Designing a minibinder against a DUF3558 domain protein

The starting design is a 64-residue minibinder that rests two helices against the DUF3558 domain-containing protein of Streptosporangium sandarakinum.

Target sequence: MIPRCTIYRPRQALIGTLLAGFFLSACSAGGTTDVASSRTLANPDAVVDAMNEAGIKCVNLQLLRLDEPKPTITAGSCTLFTESGEWAGSVKIMTSTKSSDELYAAEAAFYHQPDITAMTTFPIWIAQGDGWTVSCGTGQDQAERIAVALGGKAVSIAG

Starting binder: QYKSWKDLSKEEFLEVRREALEVKAALARVPPGSPEARRLRARYRILWDIVFKYIMFNGMNNLQ

The predicted pose of the binder on its target:
Amino acid sequence: MIPRCTIYRPRQALIGTLLAGFFLSACSAGGTTDVASSRTLANPDAVVDAMNEAGIKCVNLQLLRLDEPKPTITAGSCTLFTESGEWAGSVKIMTSTKSSDELYAAEAAFYHQPDITAMTTFPIWIAQGDGWTVSCGTGQDQAERIAVALGGKAVSIAG
Amino acid sequence: QYKSWKDLSKEEFLEVRREALEVKAALARVPPGSPEARRLRARYRILWDIVFKYIMFNGMNNLQ
Repeated sequence: MIPRCTIYRPRQALIGTLLAGFFLSACSAGGTTDVASSRTLANPDAVVDAMNEAGIKCVNLQLLRLDEPKPTITAGSCTLFTESGEWAGSVKIMTSTKSSDELYAAEAAFYHQPDITAMTTFPIWIAQGDGWTVSCGTGQDQAERIAVALGGKAVSIAG
Repeated sequence: QYKSWKDLSKEEFLEVRREALEVKAALARVPPGSPEARRLRARYRILWDIVFKYIMFNGMNNLQ
């Protein structure tokens, strides 16, 4: 399954050096930005920017109006594409100026709506960090990938 | 076969959901690694995304 030649390739040592710190930040196209910086992601635009910087292509962000407006939550959706340009589904992005807990509750409420619940295989996995979530209704692996890229963690929502 | 999620009537949305549930049920009856299972999963992903988008934009804005 996993190739054995990975042992002989010190890929993760690419950076180390420092002086080049400013210089290598110019090489941050994927390589260094995926070091999961603990950045403040204050709105869906910032989340999308962080995703794209980490090589997770999400385009055409559209903001959502919430059925129960909360002045602390901003929500949006964008479309994922693979590096080869293949459609990979949509994500929902939420940010909160108040708490990560209210975002988790909002995500759980969304997936517990009858029209979604019937189609969902629980548990659902979402990426969550301080004041943000990204969910796409996919399995744990994708949520972990996004979480690692953005400095958060994958968390589950039970049925 | 379906219109874009933006252009679906509620009746058409319910039809997308009905097909998605049928595909999910069919997927449970086939071997997990089979070509049919892969085809059904691919179809399910498309239908799920339509429902997901529809509810994000209509269920959050147009509760009636």

The binder's second helix makes most of the contacts. Its W48, F52, I55 and M56 cover a largely hydrophobic surface that includes target F110, Y111, I116 and M119, while its D49 hydrogen-bonds to target S90 and its F57 lies against target Q62, L64 and S77. From the first helix, R17 forms a salt bridge with target D115. All structures and binding outcomes here are computed, and none has been measured.

1. What does M to E at position 56 do to the starting design? It is predicted to weaken binding greatly. The methionine touches target L64, S77, K92 and F110. Glutamate forms a salt bridge with K92 but leaves S77 and F110, and the binder shifts, shedding some first-helix contacts. In this setting, the charge pair apparently cannot repay the lost packing.

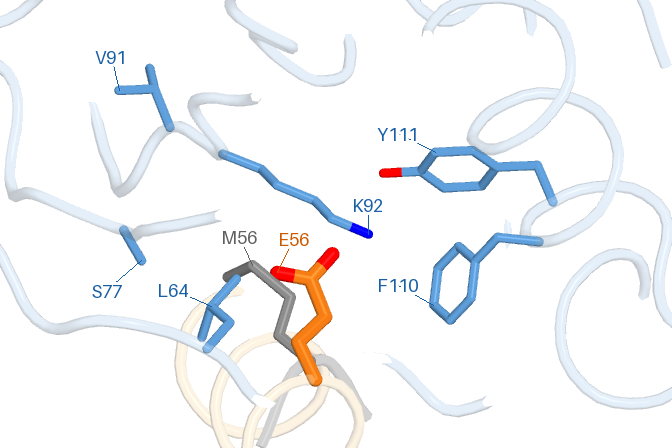
M to E at position 56 near target L64, S77, K92 and F110, with the old side chain gray, the new one orange and target residues blue. These views use one predicted model apiece and draw its polar contacts as dashes; some don't hold up in repeat predictions, and the text doesn't count them.

2. How does K to F at position 24 fare? Predicted binding is weaker. Both side chains only graze the target around A118, M119 and T121, so the ring gains no real packing. Nearby on the first helix, F13 loses contact with target D115, and R17 with target M119.

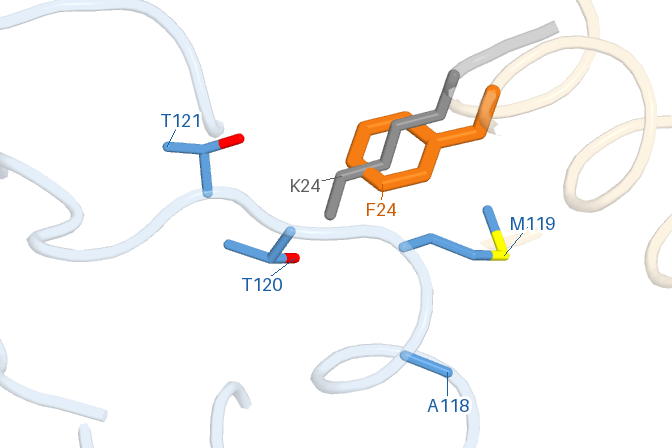
K to F at position 24, beside target A118, M119, T120 and T121.

3. What about K to L at position 53? The mutation is predicted to be beneficial, and this mutant becomes the current lead. Either residue rests against target S90, so the contacts do not explain the gain. Removing a positive charge from the neighborhood of target K92 may help.

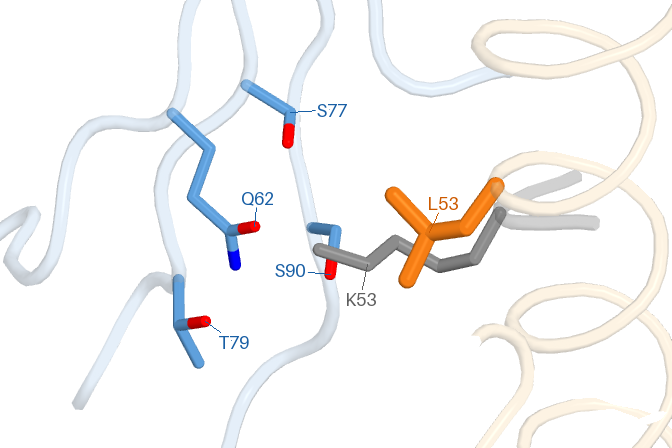
K to L at position 53, with target Q62, S77, T79 and S90.

4. What follows from K to G at position 6, L to K at 53 and M to E at 60? The mutant is inferior by the score. Binder position 6 loses a faint touch on target Q62, position 53 still meets target S90, and loop position 60 gives up target L66 and F110. Both the lost hydrophobic contact and the undoing of L53 may contribute.

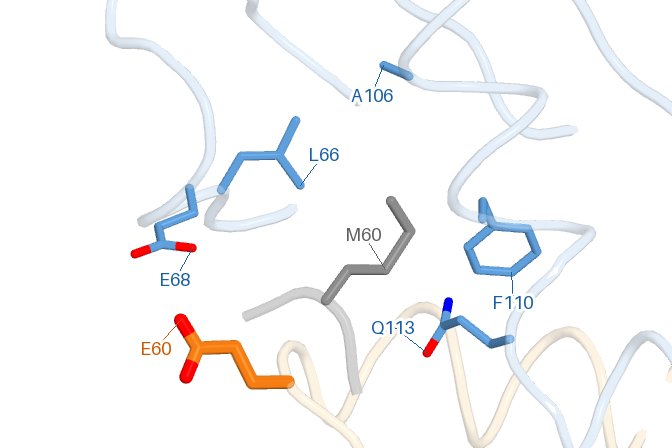
M to E at position 60, near target L66, F110 and Q113.

5. What if W to A at position 5, R to I at 41 and I to W at 55 come together? Predicted binding is much weaker, and the binder docks differently. Its A5 has no lasting contact, and its I41 meets target W87. Position 55 keeps target F110 but trades D115 and I116 for M94, A106 and E107. Tryptophan may be too large for the original site, though its effect is not isolated.

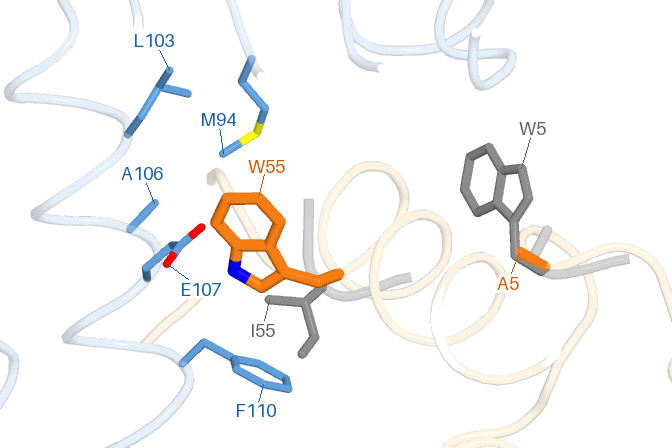
I to W at position 55 and W to A at 5, with the old binder overlaid on the new pose near target M94, A106, E107 and F110.

6. How does M to E at position 56 behave with L53 in place? It is predicted to be strongly deleterious. Methionine in the current lead lies against target G76, S77, K92 and F110, whereas the mutant cannot be placed reliably on the target. Losing that packing is a plausible cause, but there are no dependable new contacts to examine.

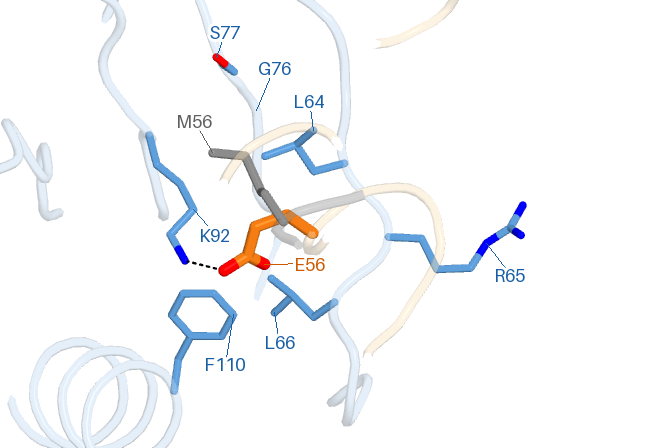
M to E at position 56, with target G76, S77, K92 and F110.

7. What comes of combining F to W at position 52, M to E at 56 and F to E at 57? The set is predicted to strengthen binding, and all three mutations enter the current lead. The binder shifts, with its W52 keeping target S90, V91, K92 and F110 but leaving Y111. Binder E56 forms a salt bridge with target K92, touches F110 and hydrogen-bonds to the backbone of L66 and D67, despite the like charge of target E107 nearby. Binder E57 exchanges packing on target Q62, L64 and S77 for hydrogen bonds with R65. Since E56 alone is deleterious, its new neighbors probably allow a fit in which it can engage this target loop.

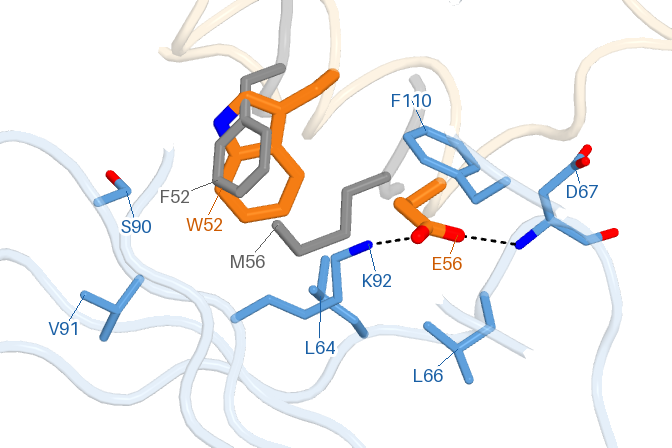
M to E at position 56 and F to W at 52, among target L66, D67, S90, K92 and F110.

8. Does I to L at position 55 make a difference? It is predicted to weaken binding. Leucine still touches target F110 and I116, but neighboring binder E56 loses its contacts with target L66 and a hydrogen bond to the D67 backbone. The branching of isoleucine may help hold the end of the helix in position.

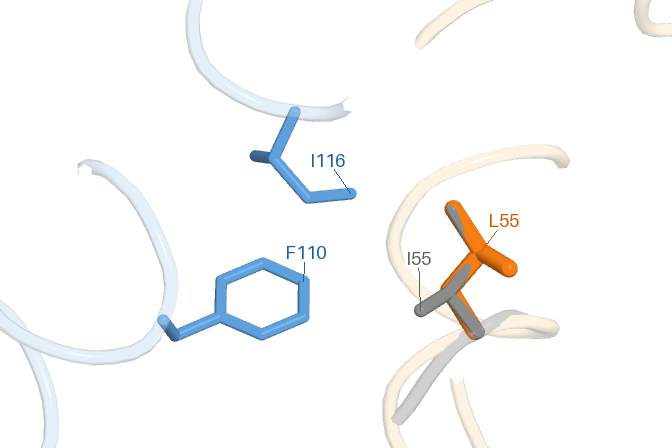
I to L at position 55, against target F110 and I116.

9. What is the effect of E to H at position 56? The mutant is far inferior by the score. Histidine hydrogen-bonds to target K92 and the R65 backbone, but the salt bridge and the bonds to L66 and D67 disappear. Binder E57 also loses its bond to the R65 backbone. A mostly uncharged ring seems a poor substitute for the carboxylate.

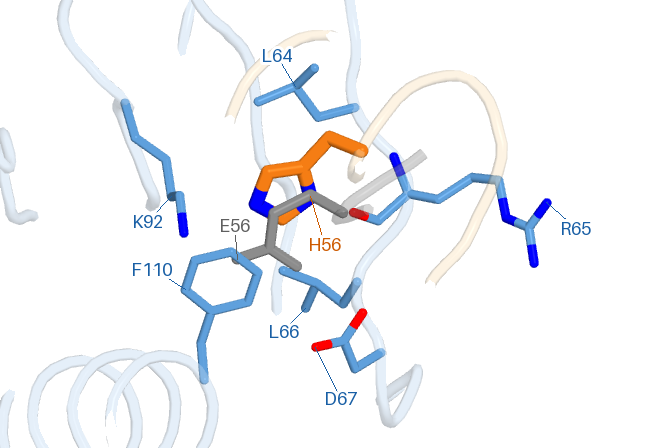
E to H at position 56, with target R65, L66, D67 and K92.

10. How do R to T at position 17, V to M at 51 and L to S at 53 work together? They are predicted to weaken binding sharply, and the binder adopts another pose. Positions 17 and 51 both let go of target M119, while position 53 swaps packing on target L64 for a hydrogen bond to S77. Losing these nonpolar contacts probably matters, but no single mutation can be blamed.

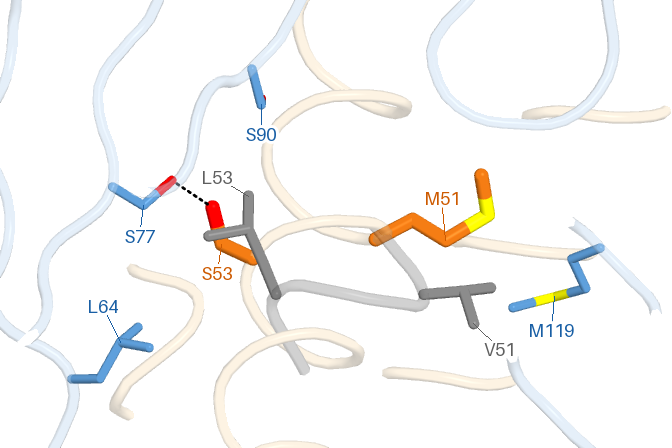
L to S at position 53 and V to M at 51, with target L64, S77, S90 and M119.

11. What happens with E to F at position 56? Predicted binding is much weaker. The binder shifts, and the ring settles among target L64, A75, G76, K92, M94 and F110. This broad packing apparently cannot replace the salt bridge to K92 and the hydrogen bonds to target L66 and D67.

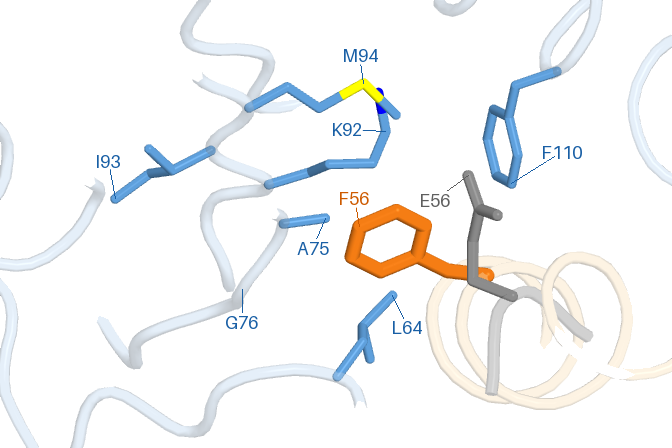
E to F at position 56, among target L64, A75, G76, K92, M94 and F110.

12. What results from W to I at position 52, L to F at 53 and E to M at 56? The combination is predicted to be deleterious. The smaller binder I52 leaves the target strand from S90 to K92, and binder F53 takes over that surface. Binder M56 touches target K92 and F110 without the glutamate's polar bonds, a loss the rearranged packing may not offset.

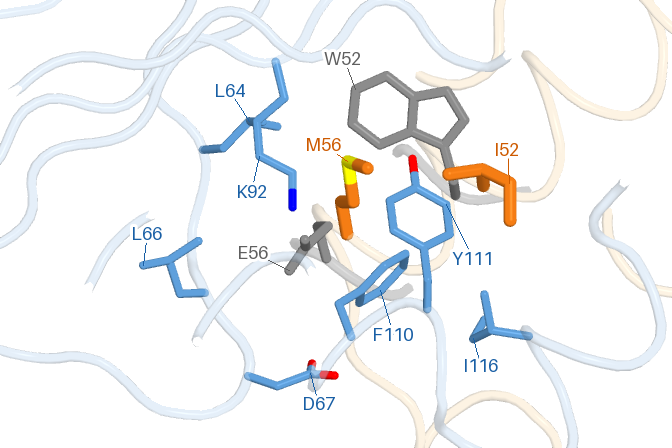
E to M at position 56 and W to I at 52, near target L66, D67, K92, F110 and I116.

13. How does M to W at position 60 compare? The mutant is superior by the score and becomes the current lead. This loop residue keeps its backbone hydrogen bond to target D67 and moves from target I116 to D115, where it both packs and forms a hydrogen bond. The indole NH offers a donor that methionine lacks, which may explain the gain.

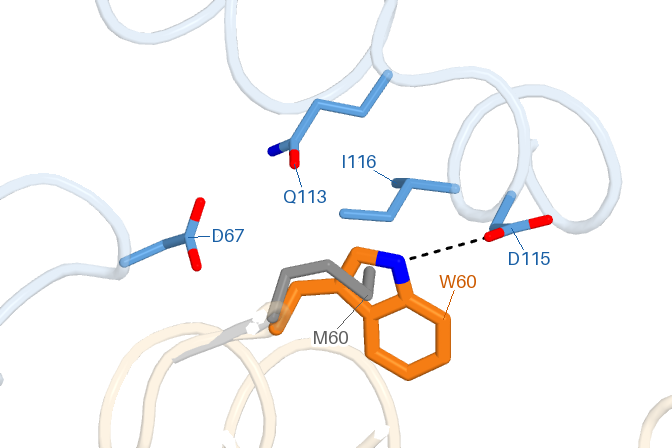
M to W at position 60, with target D67, Q113, D115 and I116.

14. What does E to D at position 57 change? It is predicted to be neutral, so the current lead keeps glutamate. Aspartate preserves the hydrogen bonds with target R65 and adds contact with L64, while the backbone of binder N58 also bonds to R65. Either length of acidic side chain seems able to reach the loop.

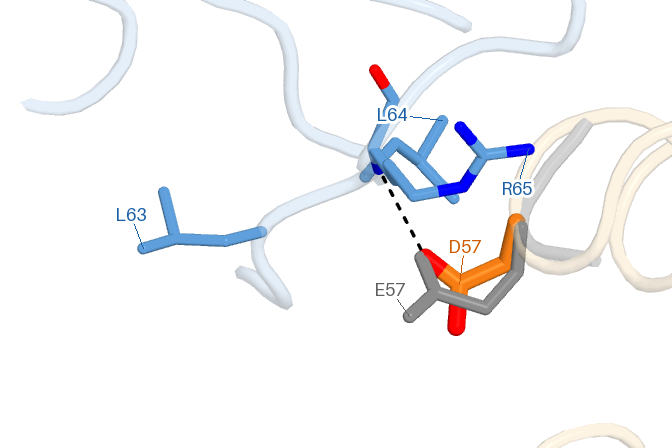
E to D at position 57, beside target L63, L64 and R65.

15. What about K to N at position 6, R to M at 45 and I to K at 55? Together they are predicted to be highly deleterious. In a different pose, position 45 moves from target W87 to F110, Y111 and I116, and position 6 stays peripheral. Binder K55 makes no stable contact, possibly because a charge is unwelcome where isoleucine meets target F110 and I116.

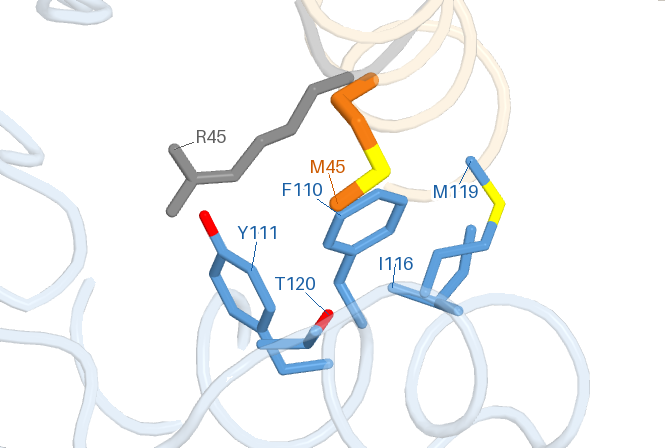
R to M at position 45, with the old binder overlaid on the new pose near target F110, Y111 and I116.

16. How does E to F at position 56 fare alongside W60? It is predicted to weaken binding greatly. The ring finds nonpolar partners in target L64, L66, M94 and F110, but cannot pair with the charge of K92. The binder shifts, and its W60 loses the hydrogen bonds to target D67 and D115, suggesting that E56 also helps position the binder's loop.

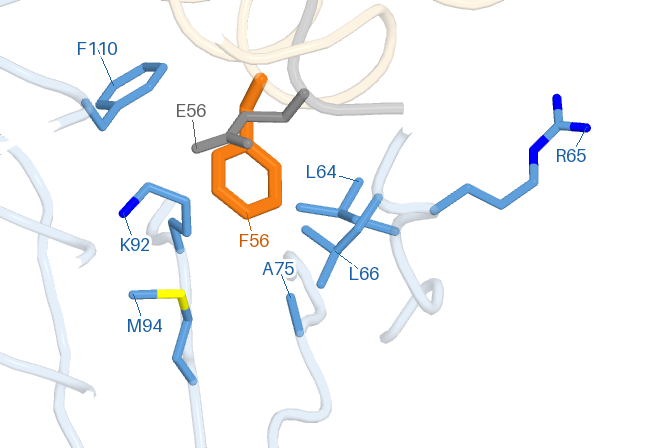
E to F at position 56, with target L64, L66, K92, M94 and F110.

17. What do E to H at position 56, E to F at 57 and W to F at 60 do jointly? The mutant is far inferior by the score. Binder H56 has a hydrogen bond to target K92 in place of the salt bridge, F57 lies on target Q62, L64 and S77, and F60 touches target D115 and I116. All three lose their hydrogen bonds to the target loop from R65 to D67, a likely source of the decline.

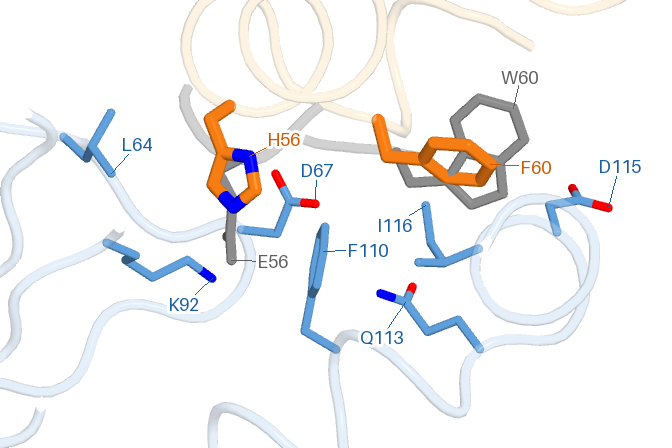
E to H at position 56 and W to F at 60, near target D67, K92, F110, D115 and I116.

18. What does E to F at position 57 do alone? Predicted binding is much weaker. Glutamate hydrogen-bonds with target R65 through both its side chain and its backbone, whereas phenylalanine merely brushes that residue. Binder W5, W48 and W52 also lose contact with target L64, T120 and F110, respectively. The acidic residue appears to steady the wider interface.

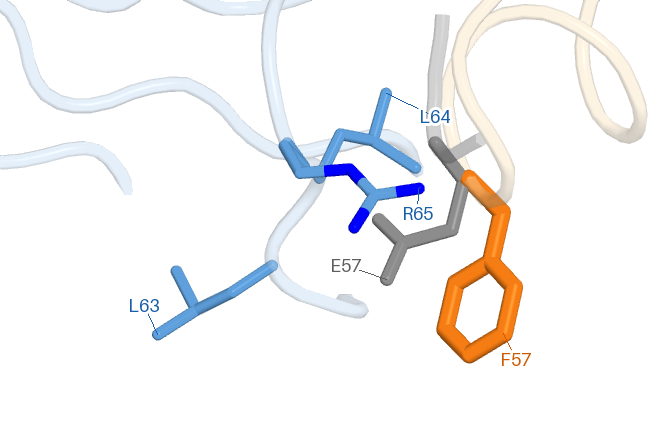
E to F at position 57, beside target L63, L64 and R65.

The best design overall is mutant 13, whose predicted binding is far stronger than that of the start and whose interface is modelled with confidence. It carries F to W at position 52, K to L at 53, M to E at 56, F to E at 57 and M to W at 60.

Final binder: QYKSWKDLSKEEFLEVRREALEVKAALARVPPGSPEARRLRARYRILWDIVWLYIEENGWNNLQ

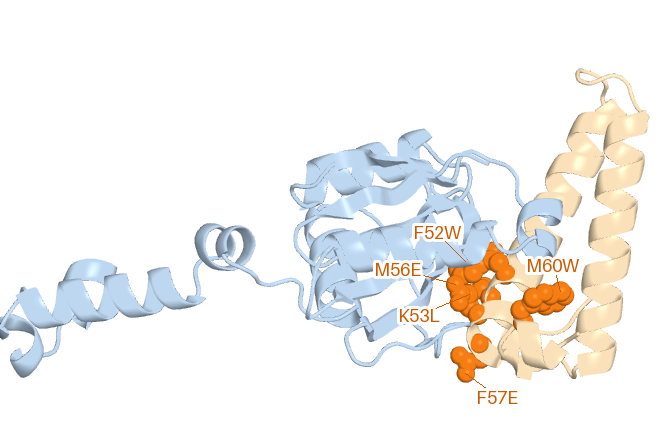
The whole final complex, with the target pale blue, the binder pale orange and the side chains that differ from the start as orange spheres.

The predictions favor a binder with a hydrophobic helix face bordered by hydrogen bonds. On that face, W48, V51, W52 and I55 cover target F110, Y111, I116, M119 and the strand from S90 to K92. Binder L53 meets target L64, and binder D49, never varied, bonds to target S90. Position 55 does best with isoleucine, even compared with leucine.

At the end of the helix, the predictions favor glutamate at 56 for target K92, L66 and D67, either acidic residue at 57 for target R65, and tropheryl-free packing alone is not enough at loop position 60, where tryptophan's hydrogen bond to target D115 appears to give it the edge over methionine. E56 is favored in the company of W52 and E57, and disfavored when introduced alone. Once that arrangement is in place, the changes to avoid are histidine or phenylalanine at 56, phenylalanine at 57, and combinations that strip the packing from target M119, F110 or I116.